The target is the C2 domain of Copine-C from Dictyostelium discoideum.

Target sequence: VTGKIEISAEEICQTNHHIFLSAEGIGLDKKDLFSSDPYYKIYKTNPNGEQLLVFQSIVIKSNVNPLWPELHMELEKFNGGDMFRELLIEVYDYDSIGAHDLIGITRTTTDAILRGVIEYPLIN

Starting nanobody, numbered sequentially along the chain: QVQLVESGGGLVQPGGRLRLSCAASGFTFSLYSMQWYRQSPGTERELVAAITTLRGRTDYGDSVKGRFTISRDNAKTTVYLEMNSLKPEDTATYYCSAHREVDQYWGRGTQVTVSS

This is the structural model for those sequences.
Amino acid sequence: VTGKIEISAEEICQTNHHIFLSAEGIGLDKKDLFSSDPYYKIYKTNPNGEQLLVFQSIVIKSNVNPLWPELHMELEKFNGGDMFRELLIEVYDYDSIGAHDLIGITRTTTDAILRGVIEYPLIN
Amino acid sequence: QVQLVESGGGLVQPGGRLRLSCAASGFTFSLYSMQWYRQSPGTERELVAAITTLRGRTDYGDSVKGRFTISRDNAKTTVYLEMNSLKPEDTATYYCSAHREVDQYWGRGTQVTVSS
Repeated sequence: VTGKIEISAEEICQTNHHIFLSAEGIGLDKKDLFSSDPYYKIYKTNPNGEQLLVFQSIVIKSNVNPLWPELHMELEKFNGGDMFRELLIEVYDYDSIGAHDLIGITRTTTDAILRGVIEYPLIN
Repeated sequence: QVQLVESGGGLVQPGGRLRLSCAASGFTFSLYSMQWYRQSPGTERELVAAITTLRGRTDYGDSVKGRFTISRDNAKTTVYLEMNSLKPEDTATYYCSAHREVDQYWGRGTQVTVSS
């Protein structure tokens, strides 16, 4: 376990359905003396196993407990209209010069994250 | 074509104030969250402030909380940074950024120098 990500979300219906999602990293792993520069990606997994990137957060510099700004997007784009579609969440450590280090991943669904505030362990 | 143009930077004495503006064009402004970043020579670019879309939630870096205020005007497609109680350590190039889903766009930056 290389840290946790805490997620809360809200669905709002106006002209179409939208999701608002807040994410906070907790105790994200860092391997040396300088702080982590974390960001996260969300993929939706198609029935054929393909993973499509639907959201990439901004980077929070030097923070192992980042509170990322709330995301907002159409639910159809987020999960393809399927509340049980697997969502893969990857958390990275940003590096301006090399490949970004993977801090960890977790998997969930829109249905699960809408049930309340949930902490997910990150596995690497 | 996406453009973000920062203005309002300059030289100011410690304790002073400045207001930065970022004029946006080439995208549907109201759908993007907006951010201010800053970078001093020899450091990595760091988040200063962020403001979300519909709800207008704001977030700030710890070193600027209580001193800086981000706001947006969707009708003018402009985001602002009000900087009060400026300190020498606030000296940096300030960049406007727009983010939606998987896309992030950057301005060219405006210089803020806080010096006696």

All structures and binding effects here are computed predictions, not experimental measurements.

## Mutant 1

What does R55V/R100D/V102F do to the starting nanobody?

Result: The combination is predicted to be harmful. In the starting design, R55 in CDR2 forms salt bridges with target E10 and E70. In CDR3, R100 sits near the like-charged target K77, and V102 rests against target L53, V54 and F55. The mutant has no reliable pose, so the lost salt bridges are only a possible cause.

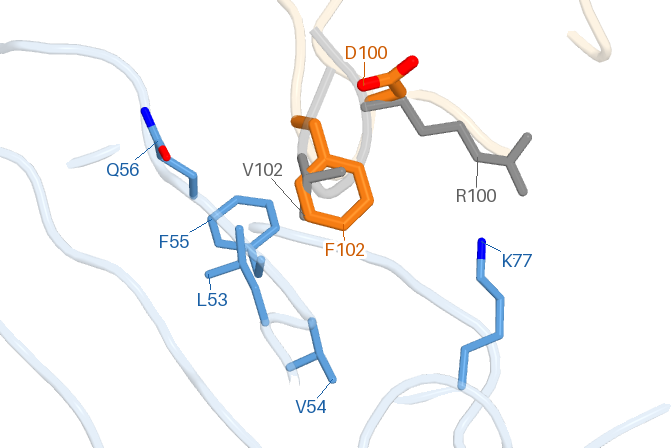
V102F and R100D near target L53, V54, F55, Q56 and K77, with old side chains gray, new ones orange and target residues blue. Each close-up shows one of several predicted models, with close polar atoms joined by dashes; the description keeps to bonds found in a majority of the models.

## Mutant 2

How does the starting design respond to A50V/L54F/V102P?

Result: These substitutions are predicted to be very harmful. The original CDR2 sets A50 against target P69, and L54 against target F20 and H72. Larger side chains there, or a rigid proline in CDR3, might disturb the fit, but the mutant's placement is too uncertain to tell.

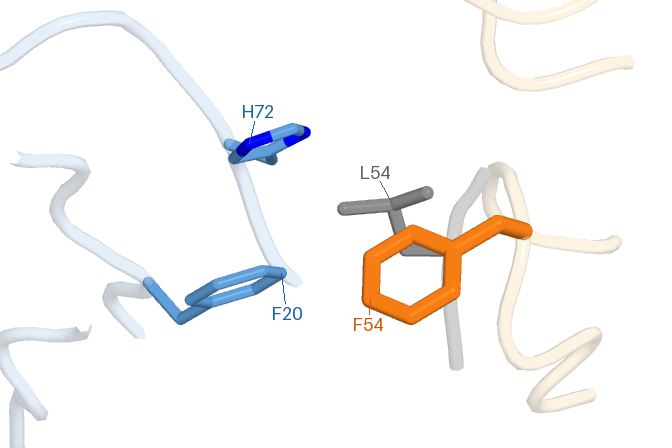
L54F, overlaid on the earlier pose, beside target F20 and H72.

## Mutant 3

What happens with D59M in CDR2?

Result: Methionine is predicted to be helpful. The aspartate only grazes target L67 and P69, whereas methionine packs against L67, W68 and P69. A flexible, nonpolar chain probably suits this hydrophobic loop better than a carboxylate. The gain comes despite two lost hydrogen bonds, from binder T53 to target H72 and binder R57 to target S22. This mutant becomes the best design so far.

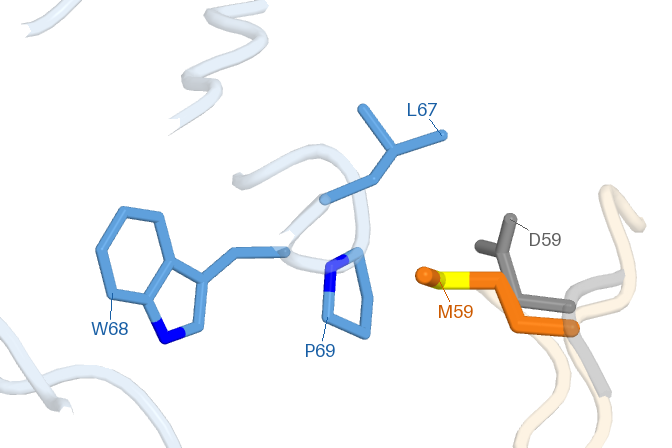
D59M beside target L67, W68 and P69.

## Mutant 4

With M59 in place, what is the effect of T52V in CDR2?

Result: The swap is predicted to be harmless, with essentially no change. Valine replaces threonine's hydroxyl with a methyl group and turns a glancing contact with target P69 and E70 into closer packing. That brings no evident benefit, so T52 stays.

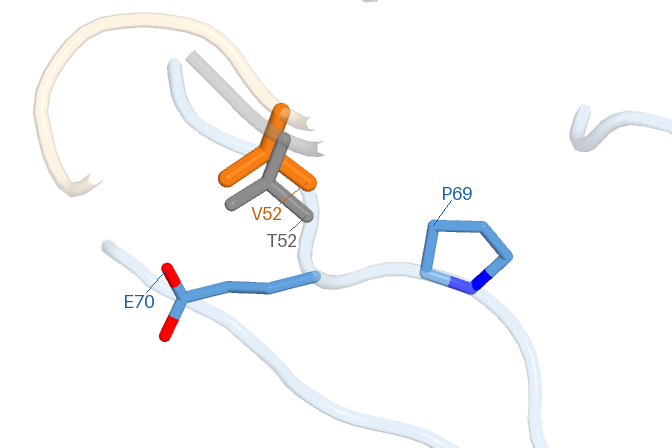
T52V beside target P69 and E70.

## Mutant 5

How does R100Q in CDR3 compare with the best design so far?

Result: Glutamine is predicted to be harmful. It removes a positive charge from beside target K77 but makes no lasting target contact of its own. Relieving repulsion would ordinarily help, so these contacts do not explain the outcome.

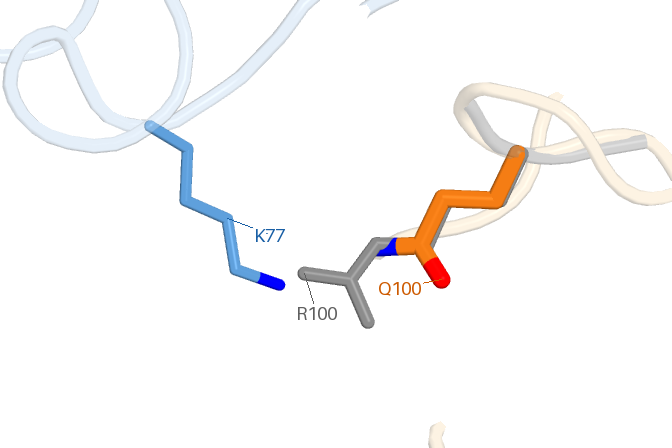
R100Q near target K77.

## Mutant 6

What follows from T52K/M59I/E101V?

Result: This set is predicted to be strongly harmful. Before the change, T52 lightly touches the target and M59 covers its L67–P69 stretch. E101 in CDR3 makes a salt bridge with target K77, packing against M73 and a backbone-to-backbone hydrogen bond with Q56. Valine cannot form that salt bridge, but without a dependable pose the blame cannot be assigned.

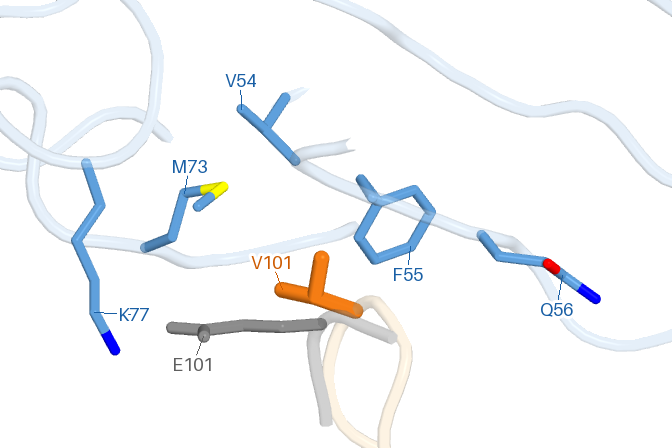
E101V, overlaid on the earlier pose, near target V54, F55, Q56, M73 and K77.

## Mutant 7

How does L54P/R57T in CDR2 fare?

Result: The pair is predicted to be very helpful. Proline keeps leucine's contacts with target F20 and H72, while threonine gives up arginine's salt bridge and only brushes target E70. Elsewhere, binder Y37 gains a hydrogen bond to the backbone of target V59. A stiffer loop or a shifted fit may contribute, though the contacts hardly explain so large a gain, and neither substitution can be credited alone. The best design so far now carries L54P/R57T/D59M.

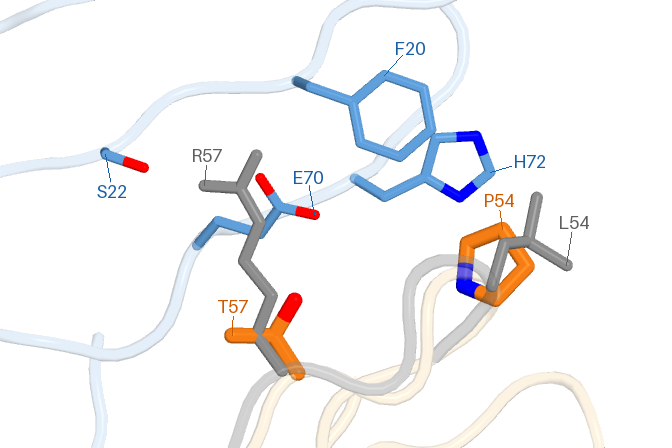
L54P and R57T near target F20, S22, E70 and H72.

## Mutant 8

What does P54W do in this background?

Result: Tryptophan is predicted to be harmful here. It retains proline's contacts with target F20 and H72 and also reaches Q14, but binder V102 loses its packing against target V54. The bulky ring may shift the nanobody at CDR3's expense. P54 stays.

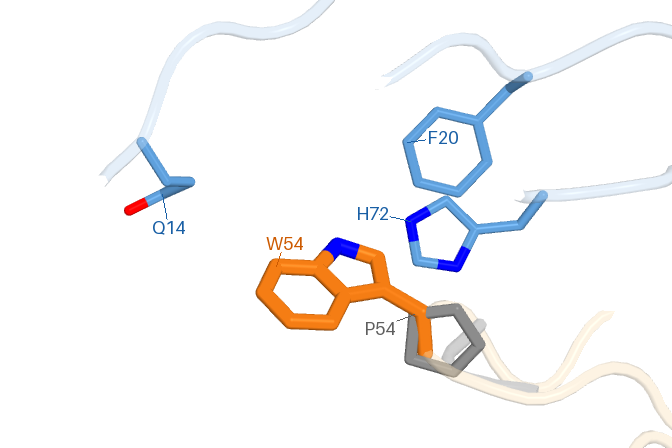
P54W beside target Q14, F20 and H72.

## Mutant 9

What is the effect of H99K in CDR3?

Result: Lysine is predicted to be severely harmful. Histidine lies against target F55 and I58 and hydrogen-bonds to the backbone of Q56. Lysine keeps that bond and the I58 contact, but trades F55 for S57. This suggests that a compact ring suits the partly hydrophobic site better than a long, charged chain.

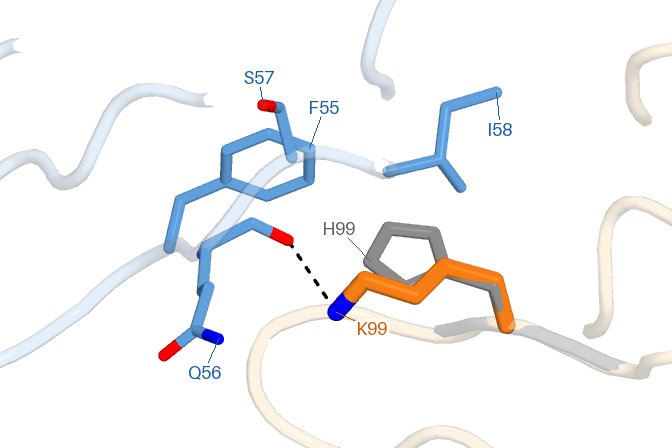
H99K beside target F55, Q56, S57 and I58.

## Mutant 10

How does the best design so far respond to T52D/V102P?

Result: Together they are predicted to be very harmful. T52 now packs against target P69 and E70, so aspartate would bring a negative charge close to another. Proline removes a backbone NH where V102 meets target L53–F55. Either could matter, but no trustworthy pose emerges.

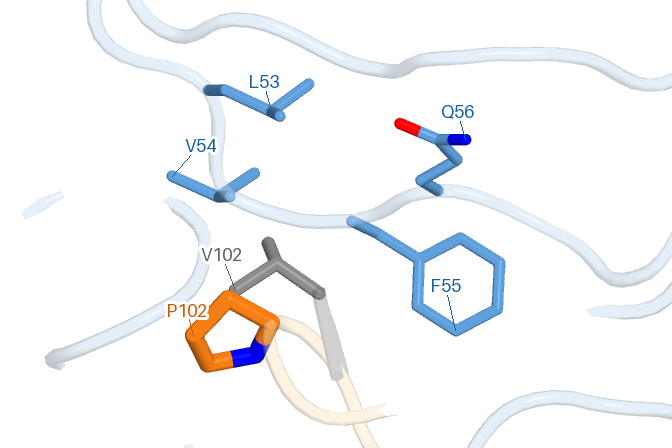
V102P, overlaid on the earlier pose, beside target L53, V54, F55 and Q56.

## Mutant 11

What happens with Q35W/H99R?

Result: A strongly harmful effect is predicted. Q35 in CDR1 and H99 in CDR3 both contact target I58, and both replacements are larger. Crowding is plausible, although the mutant cannot be placed with confidence.

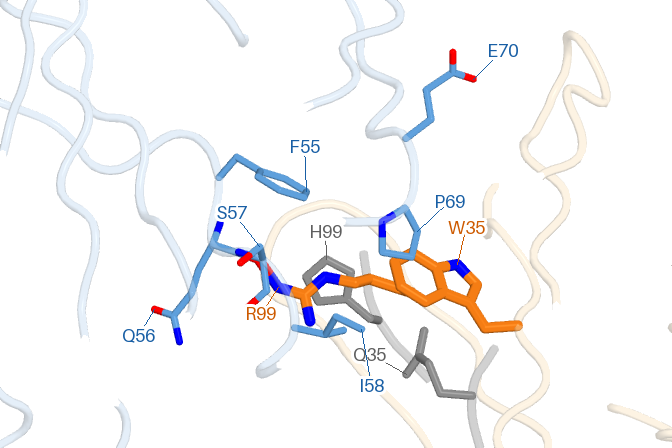
H99R and Q35W near target F55, Q56, S57, I58, P69 and E70.

## Mutant 12

What do two serines, T52S/H99S, do?

Result: They are predicted to be highly harmful. S52 loses threonine's packing against target P69 and only skims E70. S99 loses the target F55 contact and Q56 hydrogen bond, and scarcely reaches I58. Both side chains seem too small for their sites, though their separate costs are unknown.

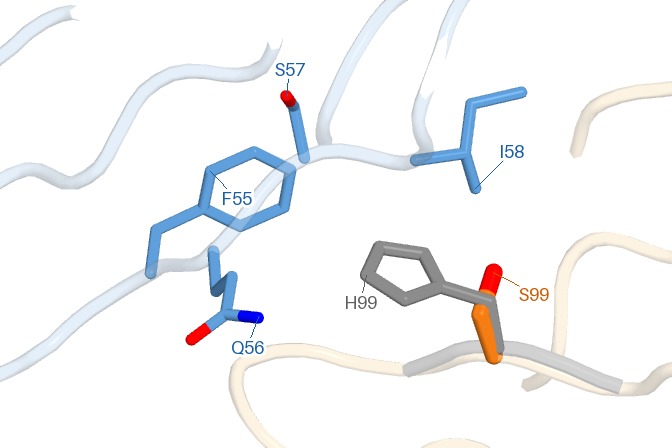
H99S beside target F55, Q56, S57 and I58.

## Mutant 13

How does T52V/T53I/P54W in CDR2 fare?

Result: The three together are predicted to be helpful. V52 packs against target F20, E70 and H72, where threonine met P69 and E70. W54 adds target H18 to proline's F20 and H72 contacts. I53 has no steady contact, and T53 had only grazed target H72.

Nearby, binder A50 gains packing against target P69, binder R55 reaches target I12, and binder T57 hydrogen-bonds to target E70. Lost are the hydrogen bond from binder Y37, and the packing of binder E46 with target K61 and binder V102 with target V54.

Alone, T52V was neutral in an earlier background and P54W was harmful, so the gain may reflect CDR2 repacking as a unit. All three are carried into the best design so far.

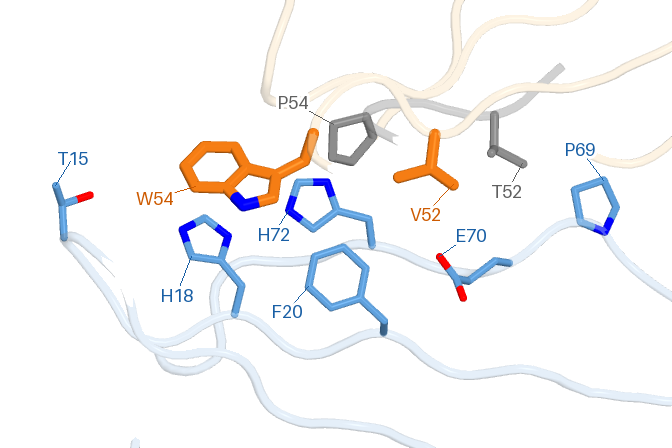
P54W and T52V near target T15, H18, F20, P69, E70 and H72.

## Mutant 14

What does L31I in CDR1 change?

Result: Isoleucine is predicted to be harmful. Leucine lightly touches target H18, H72 and E74, while isoleucine grazes only H72. A salt bridge that binder R100 makes with target E74 in this background also disappears, which may explain the cost of so modest a substitution.

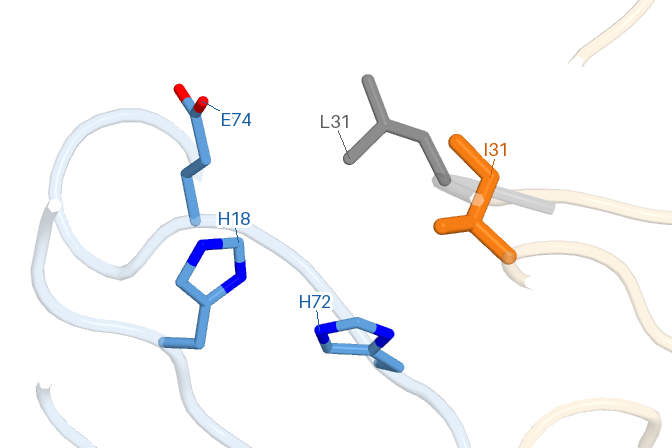
L31I near target H18, H72 and E74.

## Mutant 15

What follows from M59R/R100P/E101K?

Result: The prediction is that this set is very harmful. It puts a charge where M59 meets target L67–P69, removes R100's partnership with target E74, and turns E101 positive beside target K77. Each is a plausible liability, but no credible pose is available to separate them.

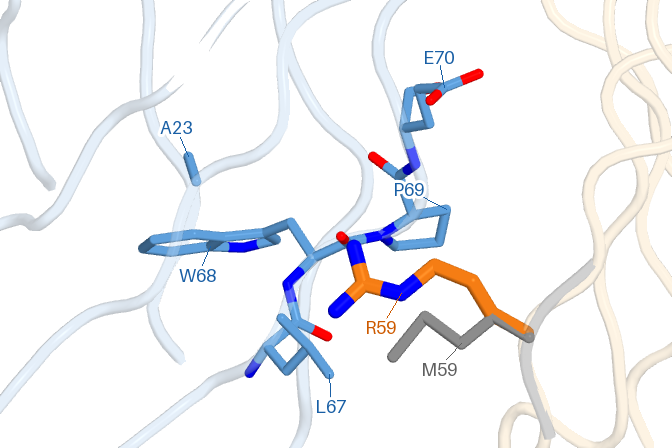
M59R, overlaid on the earlier pose, near target A23, L67, W68, P69 and E70.

## Mutant 16

How does H99N in CDR3 compare with the best design so far?

Result: Asparagine is predicted to be harmful. It loses histidine's hydrogen bond to target Q56 and its packing against I58, leaving only a faint touch on F55. As with lysine and serine, the missing ring may be what matters.

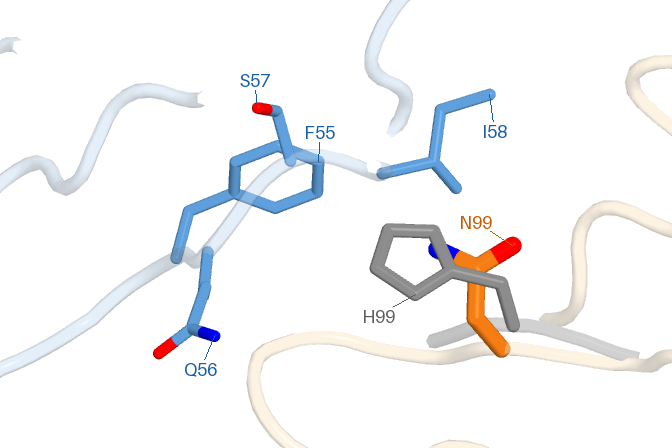
H99N beside target F55, Q56, S57 and I58.

## What the target wants

The best design overall is mutant 13, which differs from the start by T52V/T53I/L54W/R57T/D59M. It is predicted to bind much better than the starting nanobody, with a confidently modelled interface.

Final sequence: QVQLVESGGGLVQPGGRLRLSCAASGFTFSLYSMQWYRQSPGTERELVAAIVIWRGTTMYGDSVKGRFTISRDNAKTTVYLEMNSLKPEDTATYYCSAHREVDQYWGRGTQVTVSS

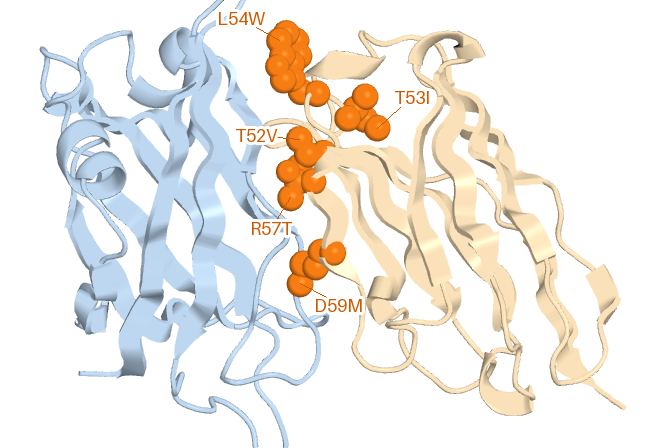
The final complex, with the target pale blue, the binder pale orange and side chains that differ from the start shown as orange spheres.

In CDR2, the predictions favor nonpolar packing. Methionine at binder position 59, against target L67, W68 and P69, is the only substitution that helps when tested alone. V52 and W54 cover target F20 and H72, but are favored as a set with I53. Polar contacts border this patch: binder R55 pairs with target E10 and E70, and binder T57 hydrogen-bonds to E70.

In CDR3, the predictions favor the original residues. Position 99 prefers histidine, which packs against target F55 and I58 and bonds to the Q56 backbone. Binder R100 and E101 supply opposite charges to target E74 and K77, and the small, hydrophobic V102 meets target L53 and F55. Keeping L31 in CDR1 appears to support the R100 salt bridge.

The predictions argue against replacing H99, against R100Q or L31I, and against introducing W54 by itself. Charges at binder positions 52 and 59, proline in CDR3 and loss of R55 or E101 also look unfavorable, though that evidence comes mostly from combined substitutions.